The target is a DUF2188 domain-containing protein. The site spans a helix rich in charged residues, neighboring strands that mix hydrophobic and charged side chains, and the C-terminal loop.

Target sequence: MGKNQHVTPHKDGGWQVKGENNLRATVRTSTQAEAIERAREIARRQESELFIHGKNGRIRERDSYGNDPYPPKG

Starting antibody Fv: VH: EVQLVESGGGLVKPGGSLKLSCAASGFTVSNYDMSWVRQSPEKRLEWVATIRKIGGLTYYPDSVKGRFTISRDNAKNTLYLQMSSLRSDDTAIYYCTREIQMKTKLGYWGQGTILTVSS VL: DIVVTQSPKFMSTSAGDRVSITCKARQDVGKDINWYQQKPGQSPKLLIYRASRRATGVPDRFTGSGSGTDFTLTISSVQSEDVADYFCQQTLFSKHTFGAGTKLELK

Co-folded model of the target and the binder:
Amino acid sequence: MGKNQHVTPHKDGGWQVKGENNLRATVRTSTQAEAIERAREIARRQESELFIHGKNGRIRERDSYGNDPYPPKG
Amino acid sequence: EVQLVESGGGLVKPGGSLKLSCAASGFTVSNYDMSWVRQSPEKRLEWVATIRKIGGLTYYPDSVKGRFTISRDNAKNTLYLQMSSLRSDDTAIYYCTREIQMKTKLGYWGQGTILTVSS
Amino acid sequence: DIVVTQSPKFMSTSAGDRVSITCKARQDVGKDINWYQQKPGQSPKLLIYRASRRATGVPDRFTGSGSGTDFTLTISSVQSEDVADYFCQQTLFSKHTFGAGTKLELK
Repeated sequence: MGKNQHVTPHKDGGWQVKGENNLRATVRTSTQAEAIERAREIARRQESELFIHGKNGRIRERDSYGNDPYPPKG
Repeated sequence: EVQLVESGGGLVKPGGSLKLSCAASGFTVSNYDMSWVRQSPEKRLEWVATIRKIGGLTYYPDSVKGRFTISRDNAKNTLYLQMSSLRSDDTAIYYCTREIQMKTKLGYWGQGTILTVSS
Repeated sequence: DIVVTQSPKFMSTSAGDRVSITCKARQDVGKDINWYQQKPGQSPKLLIYRASRRATGVPDRFTGSGSGTDFTLTISSVQSEDVADYFCQQTLFSKHTFGAGTKLELK
């Protein structure tokens, strides 16, 4: 089981894909759409979770490609 | 239970336009990746559009890009496929499909709606 | 687009036989292969997802195997109700692609 993937805005502009708890981004992209597609491929290969963060850094959306340990909040 | 019901198919002349609908029940369409898949008279399956749960992103193969538009209306719980510049090789049964859910081990397809493009 | 090549195109077999259908992707798709069964007049029905996991209600005579580029659907003892078209599909990439299909008939 691989690390969950996070799509976050980059402080210097654009977007990034980062494995959970990694210090460095796996991929930097100019658009969120591009980052989502890169992160989705990684998460599906590893059967892990994909998290999409808003501009404020908070998780806005998630997708599960494995066993989902995080049920939707009520 | 989960149902997907396509409608709006018919006979259209080349160059024409048509909008297909897929009424969903038993789940909320915006919580899943949703797709349209078509099947030619020769029984070949071809994916033609996806709308992502995340970000509402849309994707198309080159065969339909620029001519087809997938969309959803969350208030009506309905998926759409707007088709334009139709050609005879767009003749097919069009199915609405929902993302396979790993926990339930289920994938869902509608019954299909028929589009015929003929002079 | 990721080409997925399915073989054979046609298969004629006897009830009780073991049969295999192959699906080859032109590039590595991990385990992101689905298999579908389609009976005449019906929509495709999911048989196998994630290369080897049976969908709900699918008999255990249907098994899937493989990873990367080479995938197989095996029916261990064909029943008369298994007469259908079978399709594989890769879903790793956003542009999903299907194999051309395999028609299974009984002699």

Binder residues carry a VH or VL label, and unlabeled residues belong to the target. Numbering is sequential along each chain and follows no antibody scheme. All structures and binding outcomes here are computed predictions, not measurements.

## Round 1: VH 53, VL 30

Our calculations indicate that K to R at VH position 53 with G to Y at VL position 30 strongly disfavors complex formation relative to the starting design. Originally, VH K53 pairs with D63 and hydrogen-bonds to the R62 backbone, while VL G30 grazes R45. The variant cannot be placed reliably, so the cause is unclear.

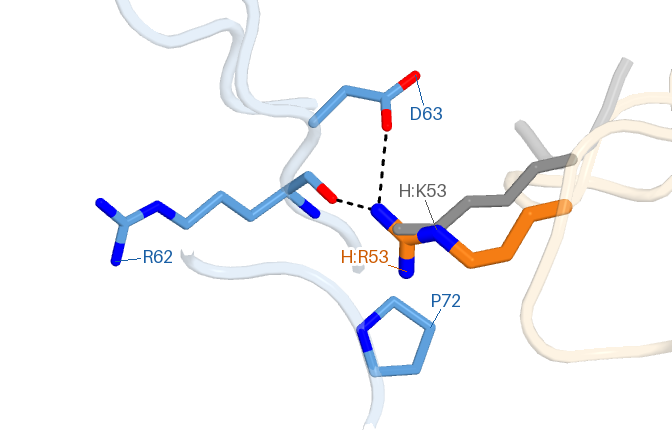
K to R at VH position 53 near R62, D63 and P72, with the old side chain gray, the new one orange and target residues blue. Dashes in these pictures mark polar contacts in a single prediction; the text goes by what most predictions agree on, which may be fewer bonds.

## Round 2: VH 52

Following R to Y at VH position 52, the predicted complex is about equally stable, and the starting design stays. Tyrosine trades a salt bridge with E37 for a hydrogen bond to R40, removing a positive charge beside that arginine. R40 gains a salt bridge with VH D33 but loses its bonds to the VL T91 and VL L92 backbones. These changes may cancel.

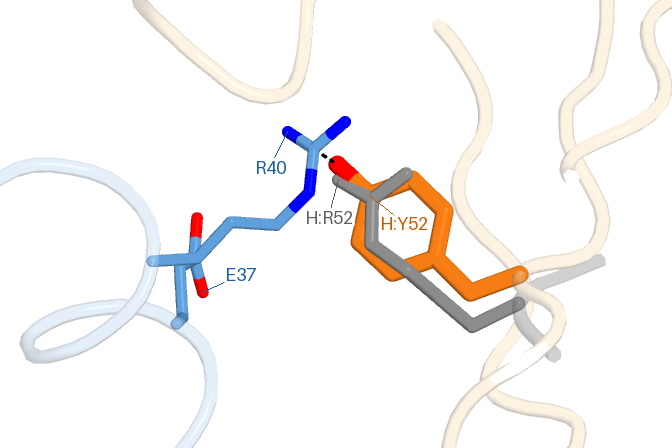
R to Y at VH position 52, with E37 and R40.

## Round 3: VH 57, VL 91

The binder with L to M at VH position 57 and T to I at VL position 91 is predicted to fall far short of the starting design. VH L57 only brushes A33 and I36, whereas VL T91 bonds to R44 through both backbone and side chain. Losing that hydroxyl may matter, but no dependable structure confirms it.

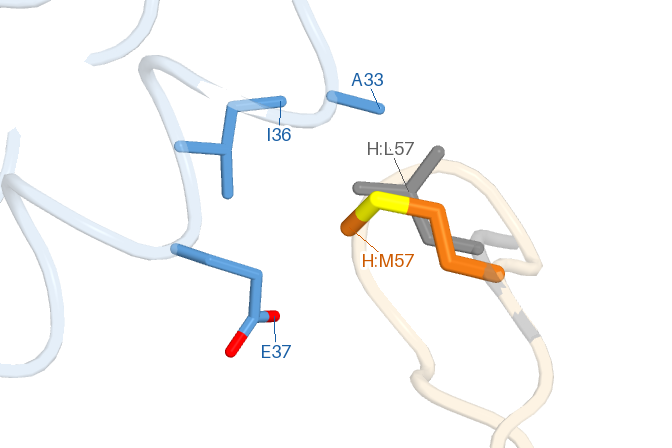
L to M at VH position 57, with A33, I36 and E37.

## Round 4: VH 103, VL 92

When K to Y at VH position 103 and L to W at VL position 92 are modeled, the complex is greatly destabilized. Beforehand, VH K103 lies against N67 and D68, and VL L92 against E41 and R45. Either ring may be too bulky, though the variant's placement is uncertain.

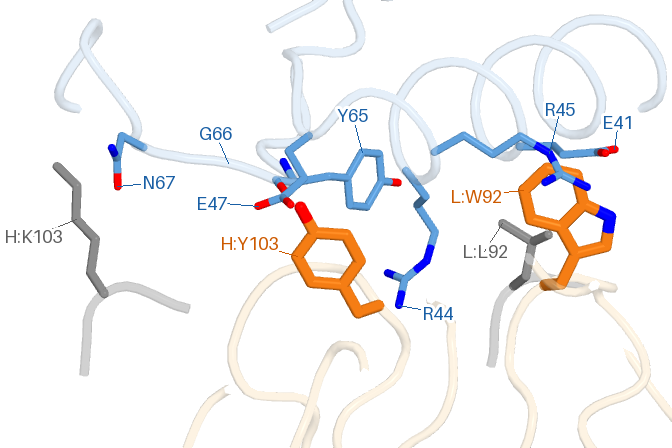
K to Y at VH position 103 and L to W at VL position 92, overlaid on the earlier pose near E41, R45 and N67.

## Round 5: VL 91, 92

For the variant with T to H at VL position 91 and L to F at VL position 92, predicted binding strength shrinks sharply. Both original residues offer backbone hydrogen bonds to R40. No clear binding mode emerges, perhaps because larger side chains push this loop off the helix.

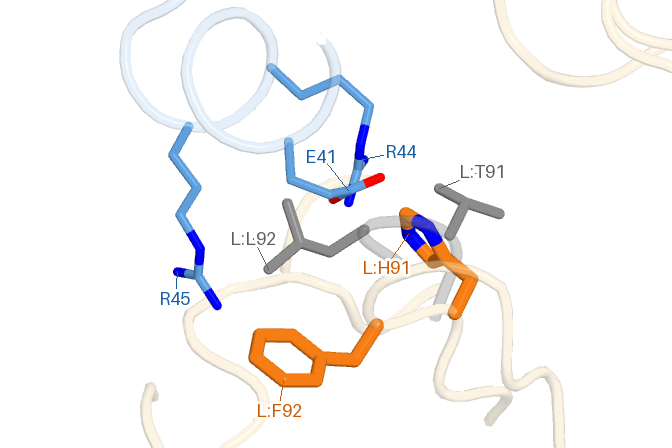
T to H at VL position 91 and L to F at VL position 92, with E41, R44 and R45.

## Round 6: VH 53, 55, 107, VL 30

With K to R at VH position 53, G to F at VH position 55, G to S at VH position 107 and G to F at VL position 30 in place, predicted binding falls. VH R53 adds a salt bridge with E61, VH F55 covers Q32, I36, I52 and E61, and VH S107 makes no lasting contact. VL F30 leans on R45, while VL D28 loses its backbone bond to R45 and VH K103 releases D68. These losses may outweigh the gains, and the starting design stays.

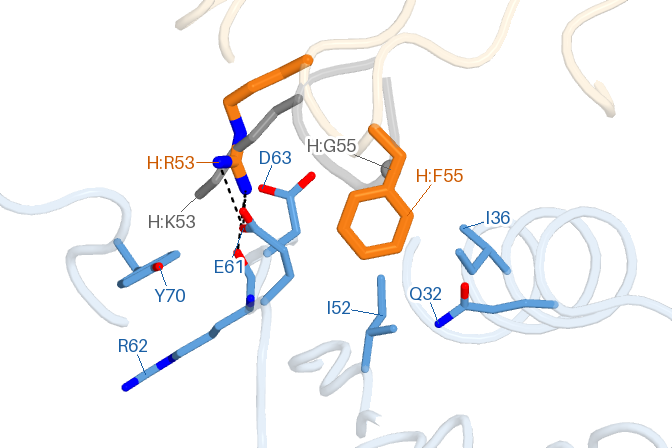
K to R at VH position 53 and G to F at VH position 55, with I36, I52, E61 and D63.

## Round 7: VH 54

Our calculations indicate that I to M at VH position 54 favors complex formation, making this the best design so far. Methionine keeps the E61 contact but leaves I52, which hardly explains a gain. The benefit may be indirect, as VH R52 now pairs with the acidic E61 and D63.

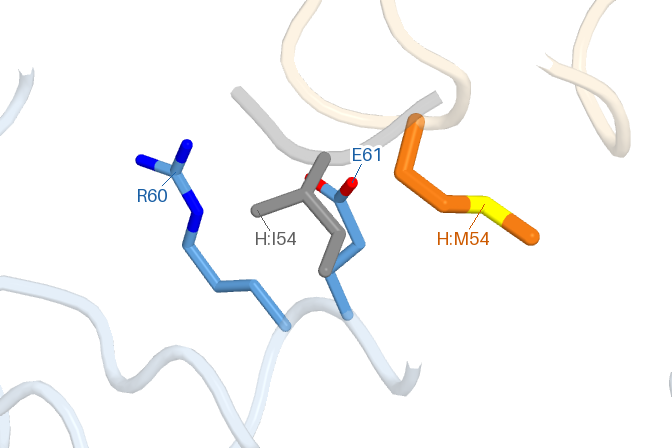
I to M at VH position 54 near R60 and E61, with the old binder overlaid on the new pose.

## Round 8: VH 52, 55, 101, 102

Following the VH replacements R to Y at position 52, G to F at 55, Q to K at 101 and M to I at 102, the predicted complex is more stable. All four are carried forward.

The binder shifts, and R40 exchanges a nearby positive charge for a hydrogen bond with VH Y52 and a salt bridge with VH D33. VH F55 covers I36, I52 and E61. VH K101, where glutamine had no steady partner, bonds to the S64 backbone and takes over the D63 salt bridge from VH K53. VH I102 meets E47 and G66, whereas methionine met Y65. Charge matching and hydrophobic burial probably help, but no replacement can be credited alone.

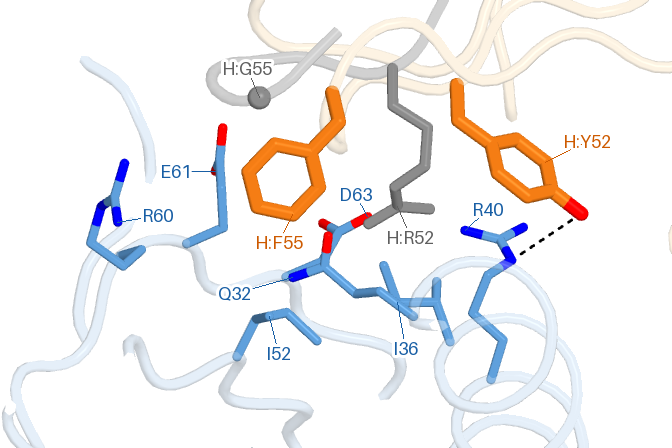
R to Y at VH position 52 and G to F at VH position 55, with I36, R40, I52 and E61.

## Round 9: VH 59, 102

The binder with Y to G at VH position 59 and I to L at VH position 102 is predicted to underperform the round 8 design by far. Leucine keeps the E47 and G66 contacts, and the lost tyrosine only skimmed A33 and E37. Yet R40 loses its bonds to VH D33 and VH Y52, possibly because glycine loosens the surrounding structure.

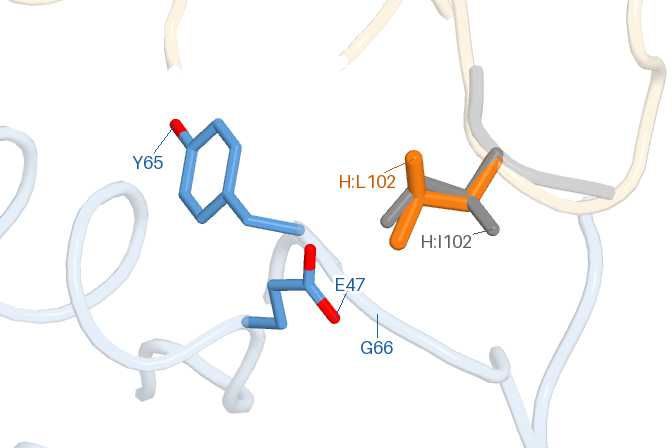
I to L at VH position 102, with E47, Y65 and G66.

## Round 10: VH 57, 101, VL 28, 92

When L to F at VH position 57, K to P at VH position 101, D to Q at VL position 28 and L to I at VL position 92 are modeled, the complex is severely destabilized. The charges that paired VH K101 with D63 and VL D28 with R45 disappear, and two leucines lying against the helix change shape. Without a trustworthy structure, the lost salt bridges remain only a likely cause.

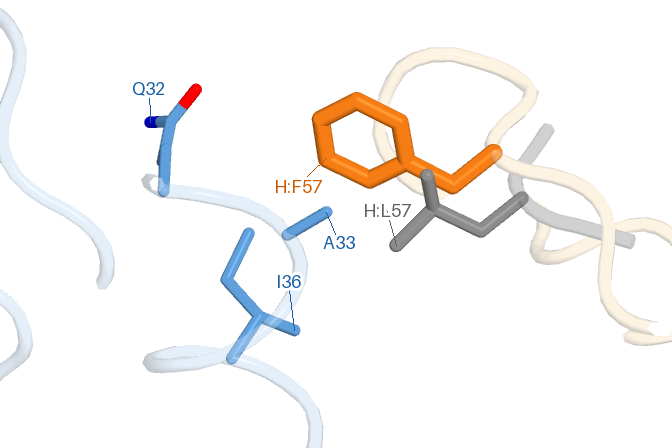
L to F at VH position 57, with Q32, A33 and I36.

## Round 11: VH 59, VL 32

For the variant with Y to K at VH position 59 and D to Y at VL position 32, expected binding strength drops steeply. The new contacts are unresolved, but tyrosine cannot reproduce the salt bridge between VL D32 and R44, which may explain the drop.

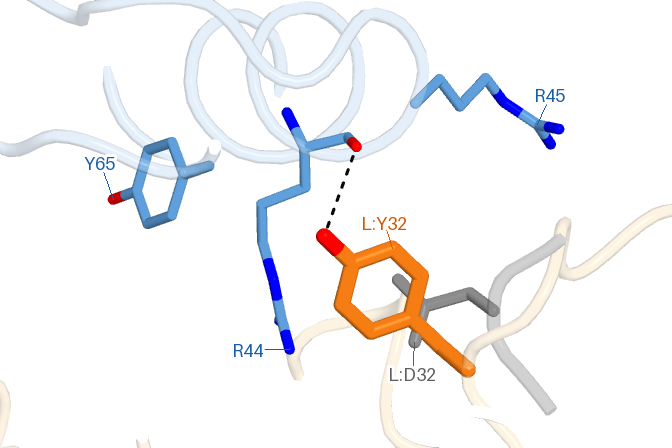
D to Y at VL position 32, with R44, R45 and Y65.

## Round 12: VH 33, VL 30, 92, 94

With D to E at VH position 33 and the VL replacements G to I at position 30, L to G at 92 and S to R at 94 in place, predicted binding falls sharply. The changes affect the VH D33 salt bridge with R40, the VL L92 packing against E41 and R45, and the VL S94 hydrogen bond to E37. The model is too uncertain to separate their effects.

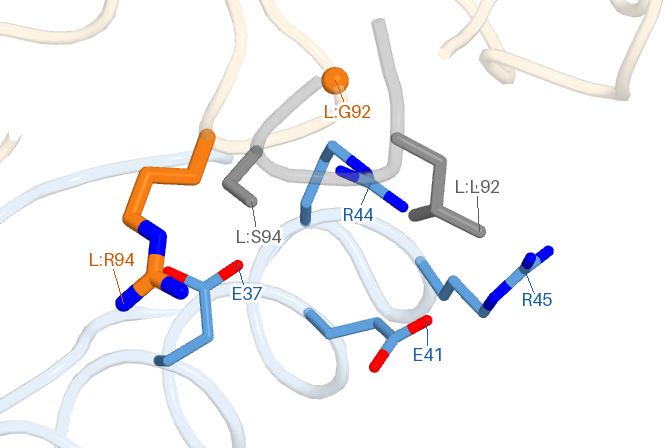
L to G at VL position 92 and S to R at VL position 94, with E37, E41, R44 and R45.

## Round 13: VL 28, 32

Our calculations indicate that D to S at VL position 28 with D to E at VL position 32 strongly disfavors complex formation, so the round 8 design stays. Serine removes the charge facing R45, and glutamate lengthens the acid facing R44. Either could upset a salt bridge, though no reliable arrangement emerges.

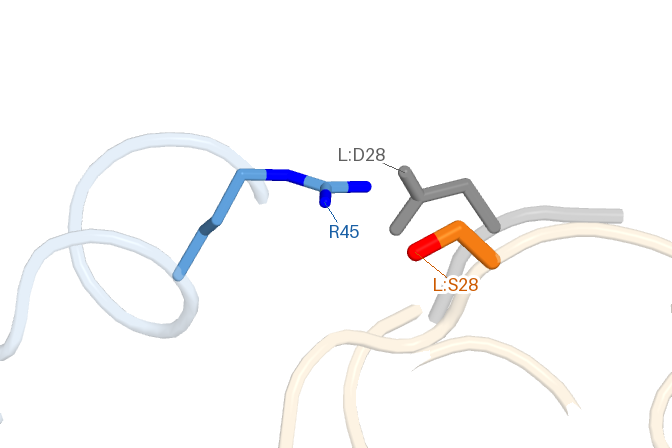
D to S at VL position 28, with R45.

## Round 14: VH 54, 59

Following M to I at VH position 54 and Y to R at VH position 59, the modeled complex is more stable, and this becomes the best design so far. VH R59 forms a salt bridge with E37, which also swaps its hydrogen bond from VL S94 to VH Y52. The restored VH I54 nestles against I36, L50, I52, E61 and D63. Since methionine was preferred in round 7, isoleucine may suit the shifted pose, or arginine may supply the gain.

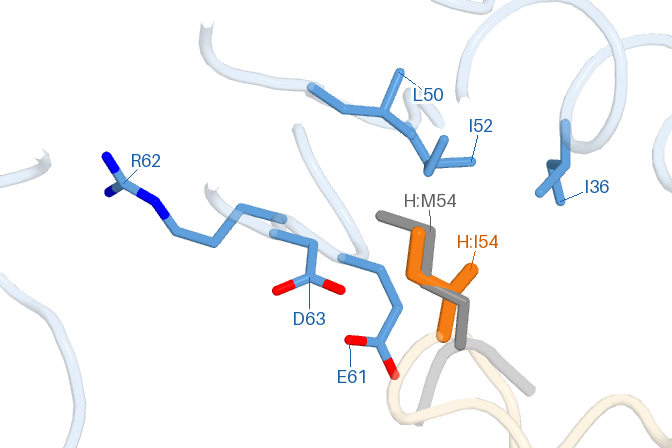
M to I at VH position 54, with I36, L50, I52, E61 and D63.

## Round 15: VH 27, 52

The binder with F to H at VH position 27 and Y to F at VH position 52 is predicted to roughly match the best design so far, and is not kept. Histidine makes lighter contact with G74. VH F52 still rests on R40 but cannot hydrogen-bond to E37, which returns to VL S94. The tyrosine hydroxyl therefore seems dispensable.

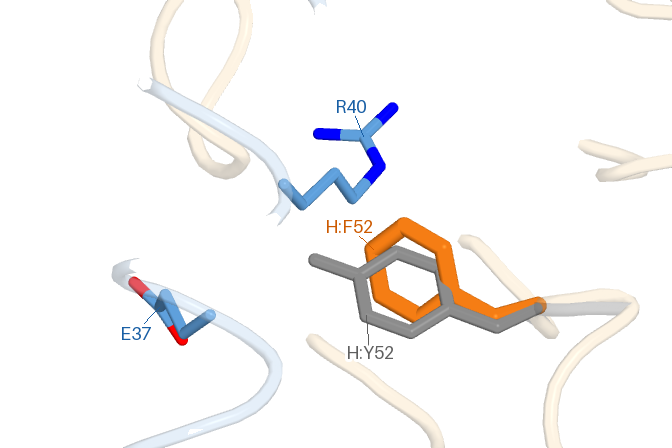
Y to F at VH position 52, with E37 and R40.

## Round 16: VH 101

When K to P at VH position 101 is modeled alone, the complex is greatly destabilized. The D63 salt bridge and S64 backbone bond vanish, the binder moves, and VH K53 loses its pairing with E61. Both the missing charge and proline's rigid backbone may contribute.

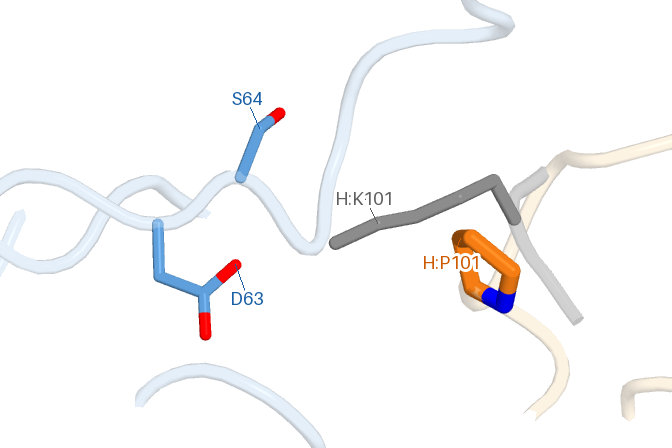
K to P at VH position 101, with D63 and S64.

## The resulting design

The round 14 design is the overall best, with predicted binding far better than at the start. Its VH carries R to Y at position 52, G to F at 55, Y to R at 59, Q to K at 101 and M to I at 102, and its VL is unchanged.

Final sequence: VH: EVQLVESGGGLVKPGGSLKLSCAASGFTVSNYDMSWVRQSPEKRLEWVATIYKIFGLTRYPDSVKGRFTISRDNAKNTLYLQMSSLRSDDTAIYYCTREIKIKTKLGYWGQGTILTVSS VL: DIVVTQSPKFMSTSAGDRVSITCKARQDVGKDINWYQQKPGQSPKLLIYRASRRATGVPDRFTGSGSGTDFTLTISSVQSEDVADYFCQQTLFSKHTFGAGTKLELK

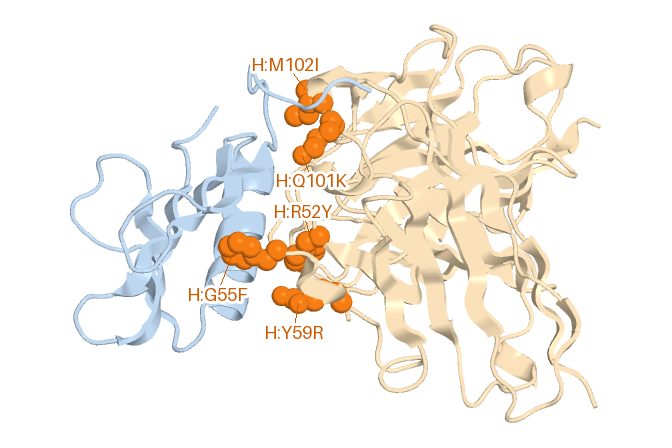
The final complex, with the target pale blue, the binder pale orange and side chains that differ from the start as orange spheres.

## What this target wants

The predictions favor matched charges around a hydrophobic patch. Aspartates at VH 33, VL 32 and VL 28 face R40, R44 and R45. Basic side chains meet the target's acids: VH K101 at D63, VH K53 at E61, VH R59 at E37, and VL R50 and VL R53 at E47. The favored design covers I36, L50 and I52 with an aliphatic VH 54 and an aromatic VH 55, and sets an uncharged ring at VH 52 against R40.

The clearest thing to avoid is proline at VH 101. The predictions also discourage glycine at VH 59, large residues at VL 30, and replacing VL D28, VL D32, VL T91 or VL L92, although those changes were tested only in combinations.